The starting design was an antibody Fv, modelled with loops from both its heavy and light chains resting against a largely helical face of its target, the ARF-like 2-binding protein of Trypanosoma.

Target sequence: MDSEEGEFVVYGDCGSAEDAQFDQLVGAIEDFMVNLDQDAMLAKLPPFFSVSDEHERHKIHRELLKRVDADLDEHVLKNCQSIGSMENAVRILESRKEEISEDVLDFVSDGFLDYNIFVEAWEKRDQ

Starting design: VH: QVQLVQSGAEVKKPGSSVKVSCKASGGFFDKHPISWVRQAPGQGLEYLGEVSPNKGDTNYNKKFKGRVTITADKSTSTAYMELSSLRSEDTAVYYCARNSKNDFGSFWSFDYWGQGTMVTVSS VL: DVVMTQSPLSLPVTLGQPASISCRSSQSLVLIFGINYLNWFQQRPGQSPRRLIYKASKRDSGVPDRFSGSGSGTDFTLKISRVEAEDVGVYYCMQGLELPPTFGQGTKLEIK

The predicted pose of the binder on its target:
């Protein structure tokens, strides 16, 4: 190959910039998780046993997640200005999900995003 | 290679119960809920409920609450759906499907489906 | 329950021509990270459903790139850029956000 390819190979800012962006994004999410006060969020919920309808419980969970999502989006965009948008943030996370730590994956899949875990914590609060 | 293999067709009398099995292969059973969806002849698709095999947690469509029980046996990688007090309106193909909710951001999305089990309810 | 409405319900298409299927939700399907919890399934005659699209626009593994999904909020579209004979079947949209997940009525695609 000619010198153009050699110089192209030596210039790694493109790959380095993407790695830095991913690390900043994951770090911002981890920081948000560490500072999330789940007890305070649960304290705002109505009494568990006053809400017997499963569809209403799901709606309460979705409304809480909308508030969490808005706060997370604000935190990420403030602390990872290079990503520009949450659409880009989602794309980056999806493309490199095998590199995401178990703690971040658990927050997304096993924490308050998981309905059954949420309902269990809500019920336990009122017992 | 993910596969869901269901038990064979059943013919039932009204008022009886049916239990359909769904055996999973591909080493994923503990990680994903198994959902059940039915399709009456010439009709669309209708969700019944699901089980999360790891802890046995369930979600049910309230339309079927009290008549449907969904369980999992981790030792055989098999999920079961039992529908009781059968009526002619319950005649349908019953599918099990893997819920890929452990994918980032998914809640219900069925990435793999069993072959279906025809349940016929007639006098 | 969230109502999913498909249009058209019957779609005869000339082989090699484009096809488009509309899906409308009675409520917004956008939540976590701006994700649209909308799926598209294909059910070929005599077969189980197969997921084509998830998150409104993501093609599942092994799905040809002639299939594309678009839309946000309450209005979604599945497009087939060049219909092939193997595309005959019924297409369903499904919302995956609220319990119970609910399907559209289905759109039967046929070659005319």
């Amino acid at each position: 190959m000619d010198s153009e390819e050699g110089e192209f190979v030596v210039y790694g800012d493109c790959g380095s910039a993407e790695d830095a962006q991913f690390d900043q994004l994951v770090g911002a999410i981890e920081d948000f998780m560490v500072n999330l006060d789940q007890d305070a969020m649960l304290a705002k919920l109505p009494p568990f046993f006053s809400v017997s309808d499963e569809h209403e419980r799901h709606k309460i969970h979705r409304e809480l997640l909308k508030r969490v999502d808005a706060d997370l989006d604000e935190h990420v965009l403030k602390n990872c200005q290079s990503i520009g948008s949450m659409e880009n943030a989602v794309r980056i996370l999806e493309s490199r999900k095998e590199e995401i730590s178990e703690d971040v994956l658990d927050f997304v899949s096993d924490g308050f995003l998981d309905y059954n875990i949420f309902v269990e914590a809500w019920e336990k609060r009122d017992q | 290679q993910v596969q869901l293999v269901q038990s064979g067709a059943e013919v039932k009398k009204p008022g009886s119960s049916v239990k359909v099995s769904c055996k999973a292969s591909g080493g994923f059973f503990d990680k994903h809920p198994i959902s059940w969806v039915r399709q009456a002849p010439g009709q669309g698709l209708e969700y019944l409920g699901e089980v999360s095999p790891n802890k046995g947690d369930t979600n049910y469509n309230k339309k079927f609450k009290g008549r449907v029980t969904i369980t999992a046996d981790k030792s055989t990688s098999t999920a079961y759906m039992e529908l009781s007090s059968l009526r002619s309106e319950d005649t349908a193909v019953y599918y099990c499907a893997r819920n890929s909710k452990n994918d980032f951001g998914s809640f219900w999305s069925f990435d793999y489906w069993g072959q279906g089990t025809m349940v016929t309810v007639s006098s | 329950d969230v109502v999913m409405t498909q249009s058209p319900l019957s779609l005869p298409v000339t082989l090699g021509q484009p096809a488009s299927i509309s899906c409308r939700s009675s409520q917004s399907l956008v939540l976590i990270f701006g994700i649209n919890y909308l799926n598209w399934f294909q059910q070929r005659p005599g077969q189980s459903p197969r997921r084509l699209i998830y998150k409104a626009s993501k093609r599942d593994s092994g799905v040809p790139d002639r299939f594309s999904g678009s839309g946000s909020g309450t209005d979604f579209t599945l497009k087939i850029s060049r219909v092939e004979a193997e595309d005959v079947g019924v297409y369903y949209c499904m919302q995956g956000l609220e319990l119970p997940p609910t399907f559209g009525q289905g759109t039967k695609l046929e070659i005319k």

All structures and binding changes described here were computed predictions, not experimental observations. Binder residues carry the prefix H: (heavy) or L: (light), target residues carry none, and numbering runs sequentially along each chain.

In CDR-L1, L:Leu31 and L:Ile32 lay against Leu65, while L:Phe33 met Leu72, Met86 and Val90. CDR-H3 set H:Phe107 against Arg62 and Leu65, and H:Trp108 against His58. CDR-L3 reached Glu54, His55, His58 and Arg62. Salt bridges joined the binder to Asp53, Glu94, Lys97 and Asp114.

## Round 1: CDR-L1 and CDR-L3

L:I35D + L:L97Y was predicted to improve binding over the start, and became the running best. L:Tyr97 kept the leucine's backbone hydrogen bond to Arg62 and added packing against that residue, a pairing that suits an aromatic ring. L:Asp35 looked less favorable, giving up contact with Val90 and placing a negative charge near Glu94.

Elsewhere, H:Lys62 and H:Ser106 gained backbone hydrogen bonds to His55 and Arg62, respectively, while L:Phe33 left Met86 and Val90. The gains plausibly outweighed the repulsion, but neither swap was tested alone.

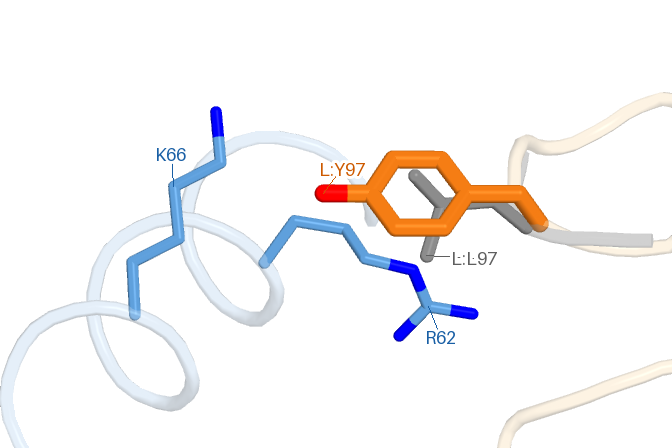
L:L97Y beside Arg62 and Lys66, with the old side chain in gray, the new one in orange and target residues in blue. Throughout, dashed lines are the polar contacts of just the one model drawn; the text goes by what most predictions agree on, which may be fewer bonds.

## Round 2: CDR-H3 and CDR-L3

With H:F107H + L:Y97L, predicted affinity fell sharply. Both aromatic rings had rested against Arg62, and the variant could not be placed reliably on the target. Histidine is smaller and more polar than phenylalanine, so removing both rings may have left the arginine poorly covered.

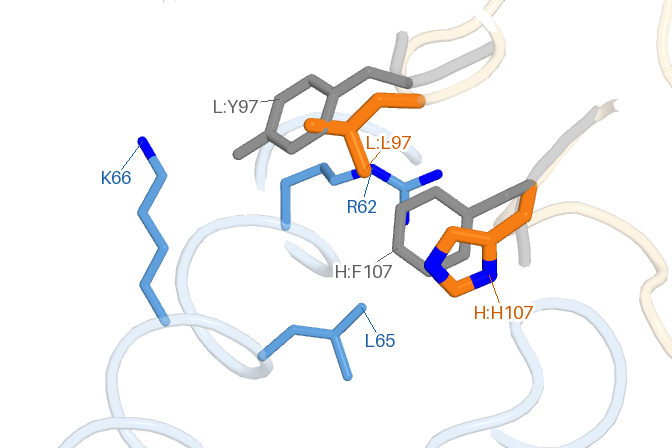
L:Y97L and H:F107H near Arg62, Leu65 and Lys66, with the variant laid onto the earlier design's pose.

## Round 3: Two CDR-L1 positions

L:F33A + L:D35G was predicted to destabilize the complex severely. L:Phe33 had sat among Ile29, Leu72 and Leu93, a hydrophobic patch that alanine was probably too short to cover. Glycine removed the charge near Glu94 but may also have loosened the loop. No trustworthy bound arrangement emerged to check either idea.

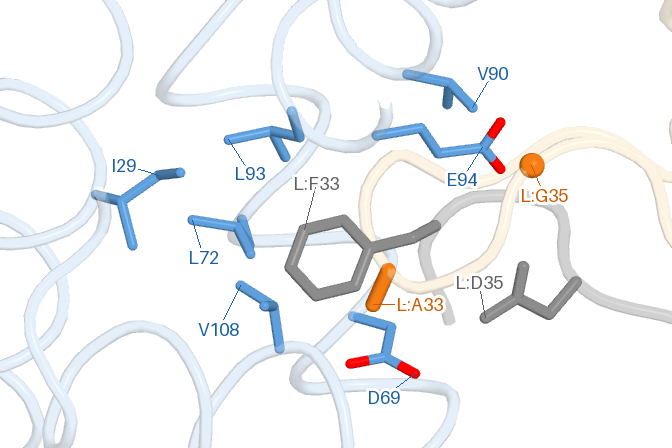
L:F33A and L:D35G among target residues including Ile29, Leu72, Leu93 and Glu94.

## Round 4: Two acidic side chains

H:D57E + L:E98N was expected to reduce affinity. H:Asp57 had contacted Asn116 and L:Glu98 had contacted Lys59, but neither replacement found a lasting partner. The binder shifted, gaining a backbone hydrogen bond to His58 while losing those from H:Tyr60 to Glu54 and H:Lys62 to His55. Even modest changes in length and charge appeared able to disturb the fit.

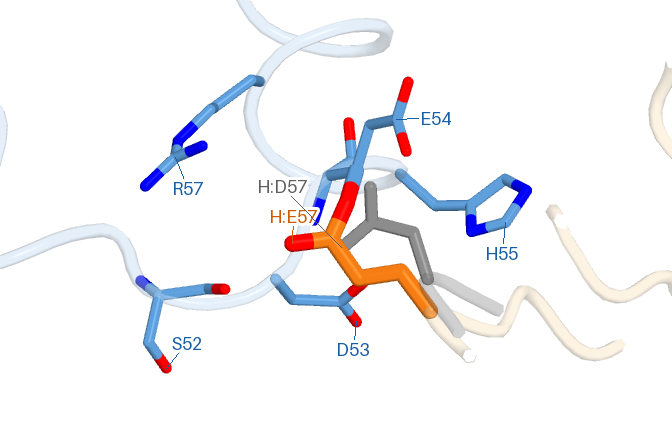
H:D57E near Asp53, Glu54 and His55, with the old binder laid onto the new pose.

## Round 5: The CDR-H3 phenylalanines

H:F104Y + H:F107L was predicted to impair binding. H:Phe104 had lain against Val108 and Leu113, whereas the tyrosine held no consistent contact, perhaps because its hydroxyl suited that nonpolar surface poorly. H:Leu107, lacking a flat ring, only grazed Arg62, and neighboring H:Ser106 lost its hydrogen bond to that arginine.

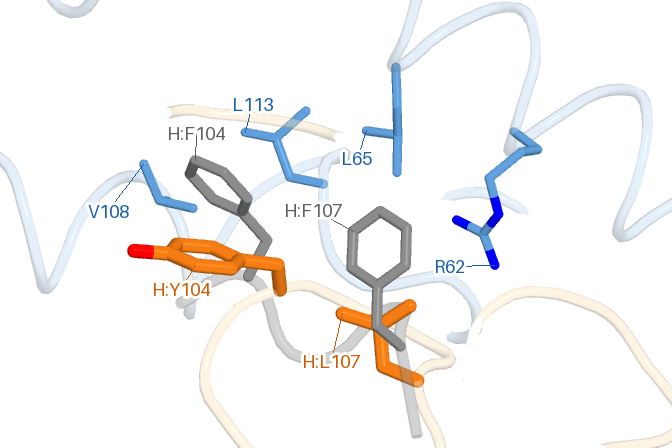
H:F104Y and H:F107L with Arg62, Leu65, Val108 and Leu113.

## Round 6: A charge and a ring

H:D103A + H:F107L was predicted to be very harmful. H:Asp103 had no stable partner in the running best, while H:Phe107 had covered Arg62. The variant's placement was too uncertain to read contacts from. Loss of the ring was again a suspect, although an indirect role for the aspartate, such as shaping the loop, remained possible.

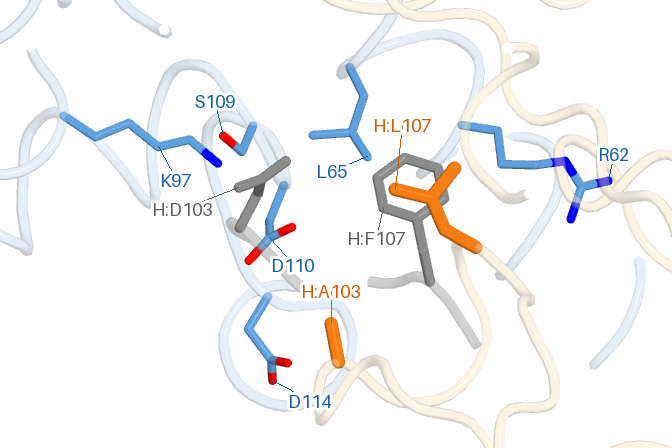
H:F107L and H:D103A with target residues including Arg62, Leu65, Lys97 and Asp110.

## Round 7: Glycines to prolines

Predicted affinity fell with H:G105P + L:G34P. H:Gly105 had brushed Asp114, and L:Gly34 had brushed Val90. Afterward H:Pro105 had no persistent contact, and L:Pro34 only skimmed Glu94 and Leu105. Proline restricts the backbone far more than glycine, which may explain why the binder moved. In the new position, H:Asp57 left Asn116 and approached the like-charged Asp53, and H:Lys55 lost a salt bridge to Glu120.

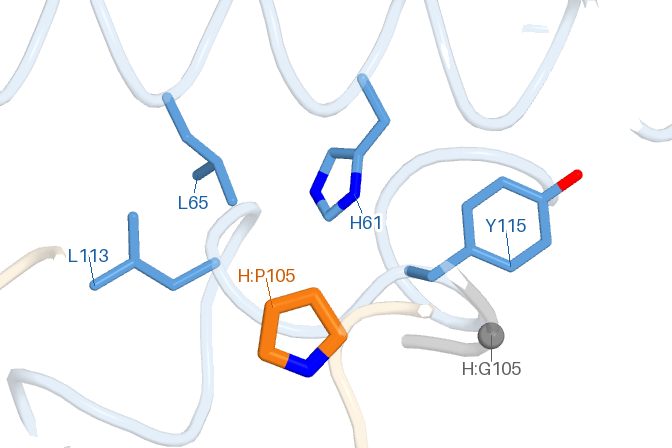
H:G105P near His61, Leu65, Leu113 and Tyr115, with the old binder laid onto the new pose.

## Round 8: CDR-H2 and CDR-L1

H:N59H + L:G34R was expected to enhance affinity, and replaced the round 1 design as the running best. H:Asn59 had simply rested against Glu54. The histidine kept that contact, added a hydrogen bond to it and reached Tyr115. L:Arg34 formed salt bridges with Asp73 and Glu87 and lay against Val90, which the glycine had scarcely reached. A long, positive side chain seemed well matched to this acid-rimmed patch, though either swap could have contributed.

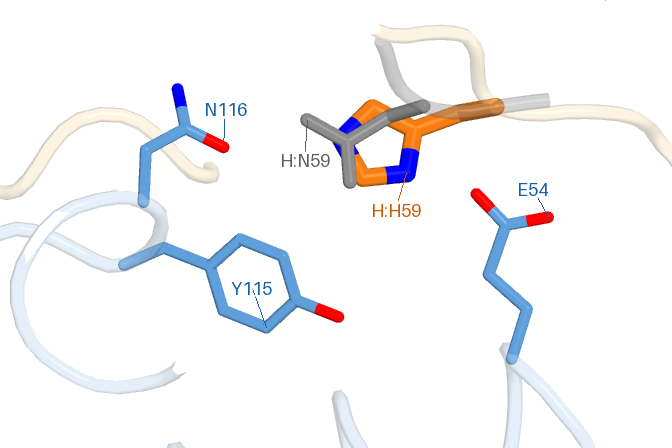
H:N59H beside Glu54, Tyr115 and Asn116.

## Round 9: Two light-chain rings

L:F33M + L:Y97L was predicted to be harmless but brought no clear gain, so the running best stayed. Methionine kept Leu72, exchanged Ile29 and Leu93 for Met86 and Val90, and made a backbone hydrogen bond to Asp69. L:Leu97 preserved both kinds of contact with Arg62. Sizeable nonpolar side chains thus appeared adequate at both positions, which pointed toward H:F107H as the likelier problem in round 2.

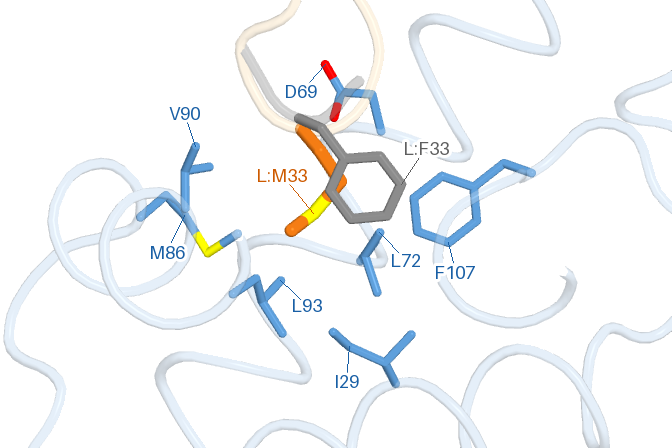
L:F33M among target residues including Ile29, Asp69, Leu72, Met86, Val90 and Leu93.

## Round 10: A serine and an aspartate

Predicted affinity rose with H:S52N + L:D35I, and both swaps were carried forward. Neither position held a steady contact before or after, so direct contacts did not explain the result. Elsewhere, H:Tyr60 gained a backbone hydrogen bond to His55, and L:Arg34 reached Met86. Removing a negative charge facing an acidic target may have helped, as may small adjustments of the loops.

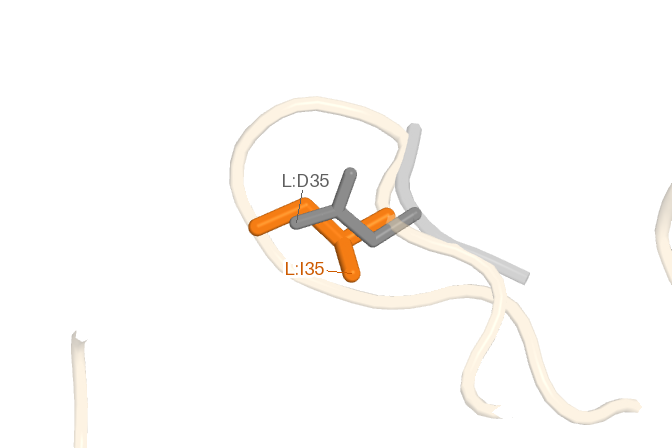
L:D35I, with no target residue close enough to be drawn.

## Round 11: CDR-H3 and CDR-L2

H:F107Y + L:K58L was predicted to impair binding greatly. L:Lys58 had been only loosely near Glu94, and the leucine was similarly marginal beside Glu94 and Lys97. The clearer change was that H:Tyr107 lost the phenylalanine's contact with Arg62. The binder shifted, and H:Tyr60 and H:Lys62 both let go of His55. The site may have had no room for an added hydroxyl.

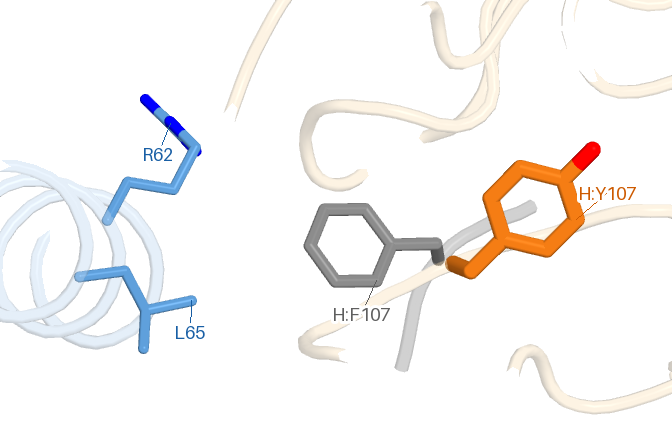
H:F107Y beside Arg62 and Leu65.

## Round 12: A hydroxyl and an amide

L:F33Y + L:E98Q was expected to reduce affinity steeply. L:Glu98 had made only glancing contact with His58, Lys59 and Arg62, whereas L:Phe33 had nestled among Ile29, Leu72 and Leu93. Burying a hydroxyl there without a hydrogen-bond partner could have been costly. With no dependable structure for the variant, however, the lost charge could not be ruled out as a cause.

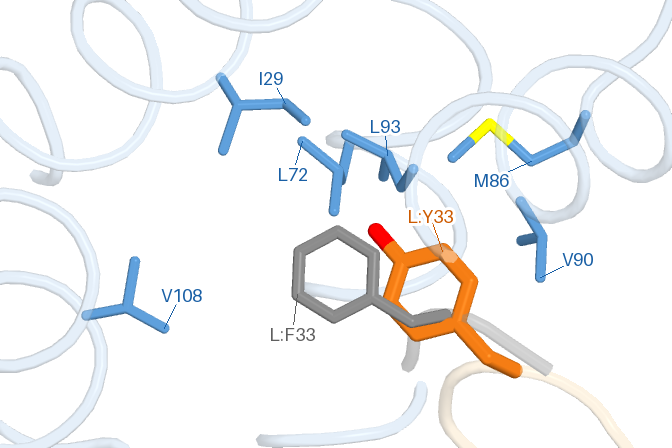
L:F33Y near Ile29, Leu72 and Leu93, with the variant laid onto the earlier design's pose.

## Round 13: A proline and an amide

L:I32P + L:E98Q was predicted to destabilize the complex strongly. L:Ile32 had contacted Val68 and Asp69, and proline kept only Asp69. L:Gln98 retained the glutamate's faint contacts. Meanwhile, Asp110 gained a salt bridge with H:Lys101 but also a like-charged neighbor in H:Asp103. Lost hydrophobic contact and a constrained CDR-L1 offered one explanation, although every variant that replaced L:Glu98 had fared poorly.

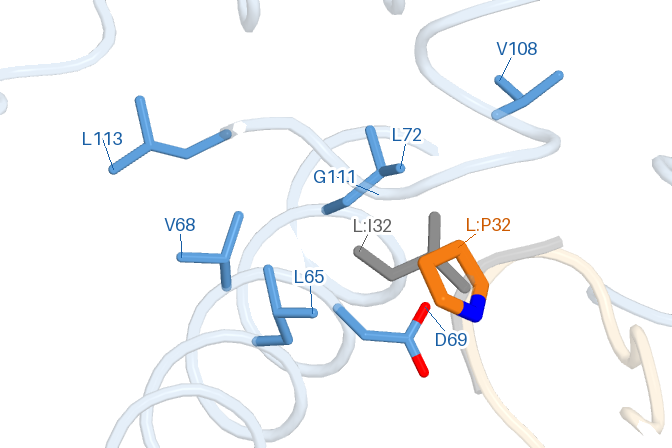
L:I32P among target residues including Leu65, Val68, Asp69 and Leu72.

## Round 14: An arginine and a leucine

With L:R34K + L:L99D, predicted affinity fell a long way. Lysine kept the salt bridge to Asp73 but not to Glu87, suggesting that arginine's broader charged group was better at spanning both. L:Leu99 had lain against Glu54, His55 and His58, while the aspartate engaged only His55, through packing and a hydrogen bond. The binder shifted, and H:His59 lost Glu54 and Tyr115. An added acid near Glu54 may have encouraged that movement.

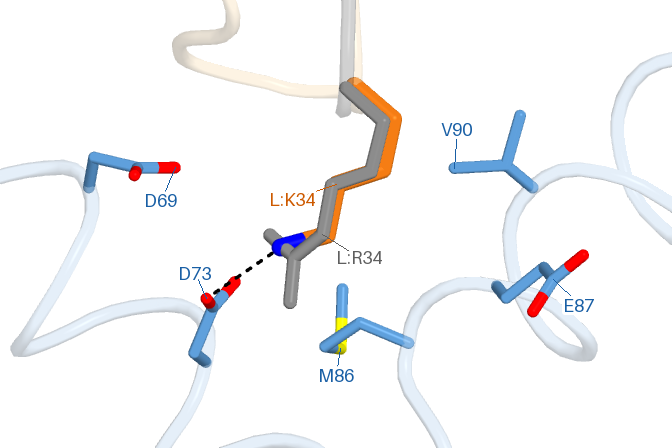
L:R34K with Asp69, Asp73, Met86, Glu87 and Val90.

## The overall best

The round 10 design was the overall best, with a confidently modelled interface and far better predicted binding than the start. It carried H:S52N + H:N59H + L:G34R + L:L97Y, with the original L:Ile35 restored.

Final design: VH: QVQLVQSGAEVKKPGSSVKVSCKASGGFFDKHPISWVRQAPGQGLEYLGEVNPNKGDTHYNKKFKGRVTITADKSTSTAYMELSSLRSEDTAVYYCARNSKNDFGSFWSFDYWGQGTMVTVSS VL: DVVMTQSPLSLPVTLGQPASISCRSSQSLVLIFRINYLNWFQQRPGQSPRRLIYKASKRDSGVPDRFSGSGSGTDFTLKISRVEAEDVGVYYCMQGYELPPTFGQGTKLEIK

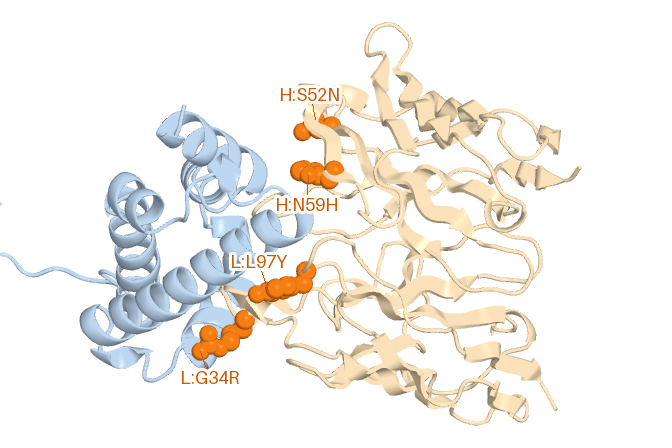
The whole final complex, with the target in pale blue, the binder in pale orange and side chains that differ from the start as orange spheres.

## What the target wanted

Because swaps always came in pairs, preferences at single positions remained inferences. In CDR-L1, the predictions favored hydrophobic side chains: L:Leu31 on Leu65, L:Ile32 on Val68, and L:Phe33 on Leu72, where methionine was also tolerated. Beside them, they favored L:Arg34 bridging Asp73 and Glu87.

Around Arg62, they favored H:Phe107, supported by hydrogen bonding from H:Ser106 and by tyrosine or leucine at L:97. H:Trp108 and L:Leu99 supplied bulk against His58, H:His59 hydrogen-bonded to Glu54 and Asn116, and H:Lys62 offered Asp53 a positive charge.

The predictions disfavored variants with histidine, leucine or tyrosine at H:107, alanine or tyrosine at L:33, new prolines in CDR-L1 or CDR-H3, an amide replacing L:Glu98, or an acid at L:99. Chemical similarity was no guarantee of safety, and every variant that visibly shifted the binder on the target had lower predicted affinity.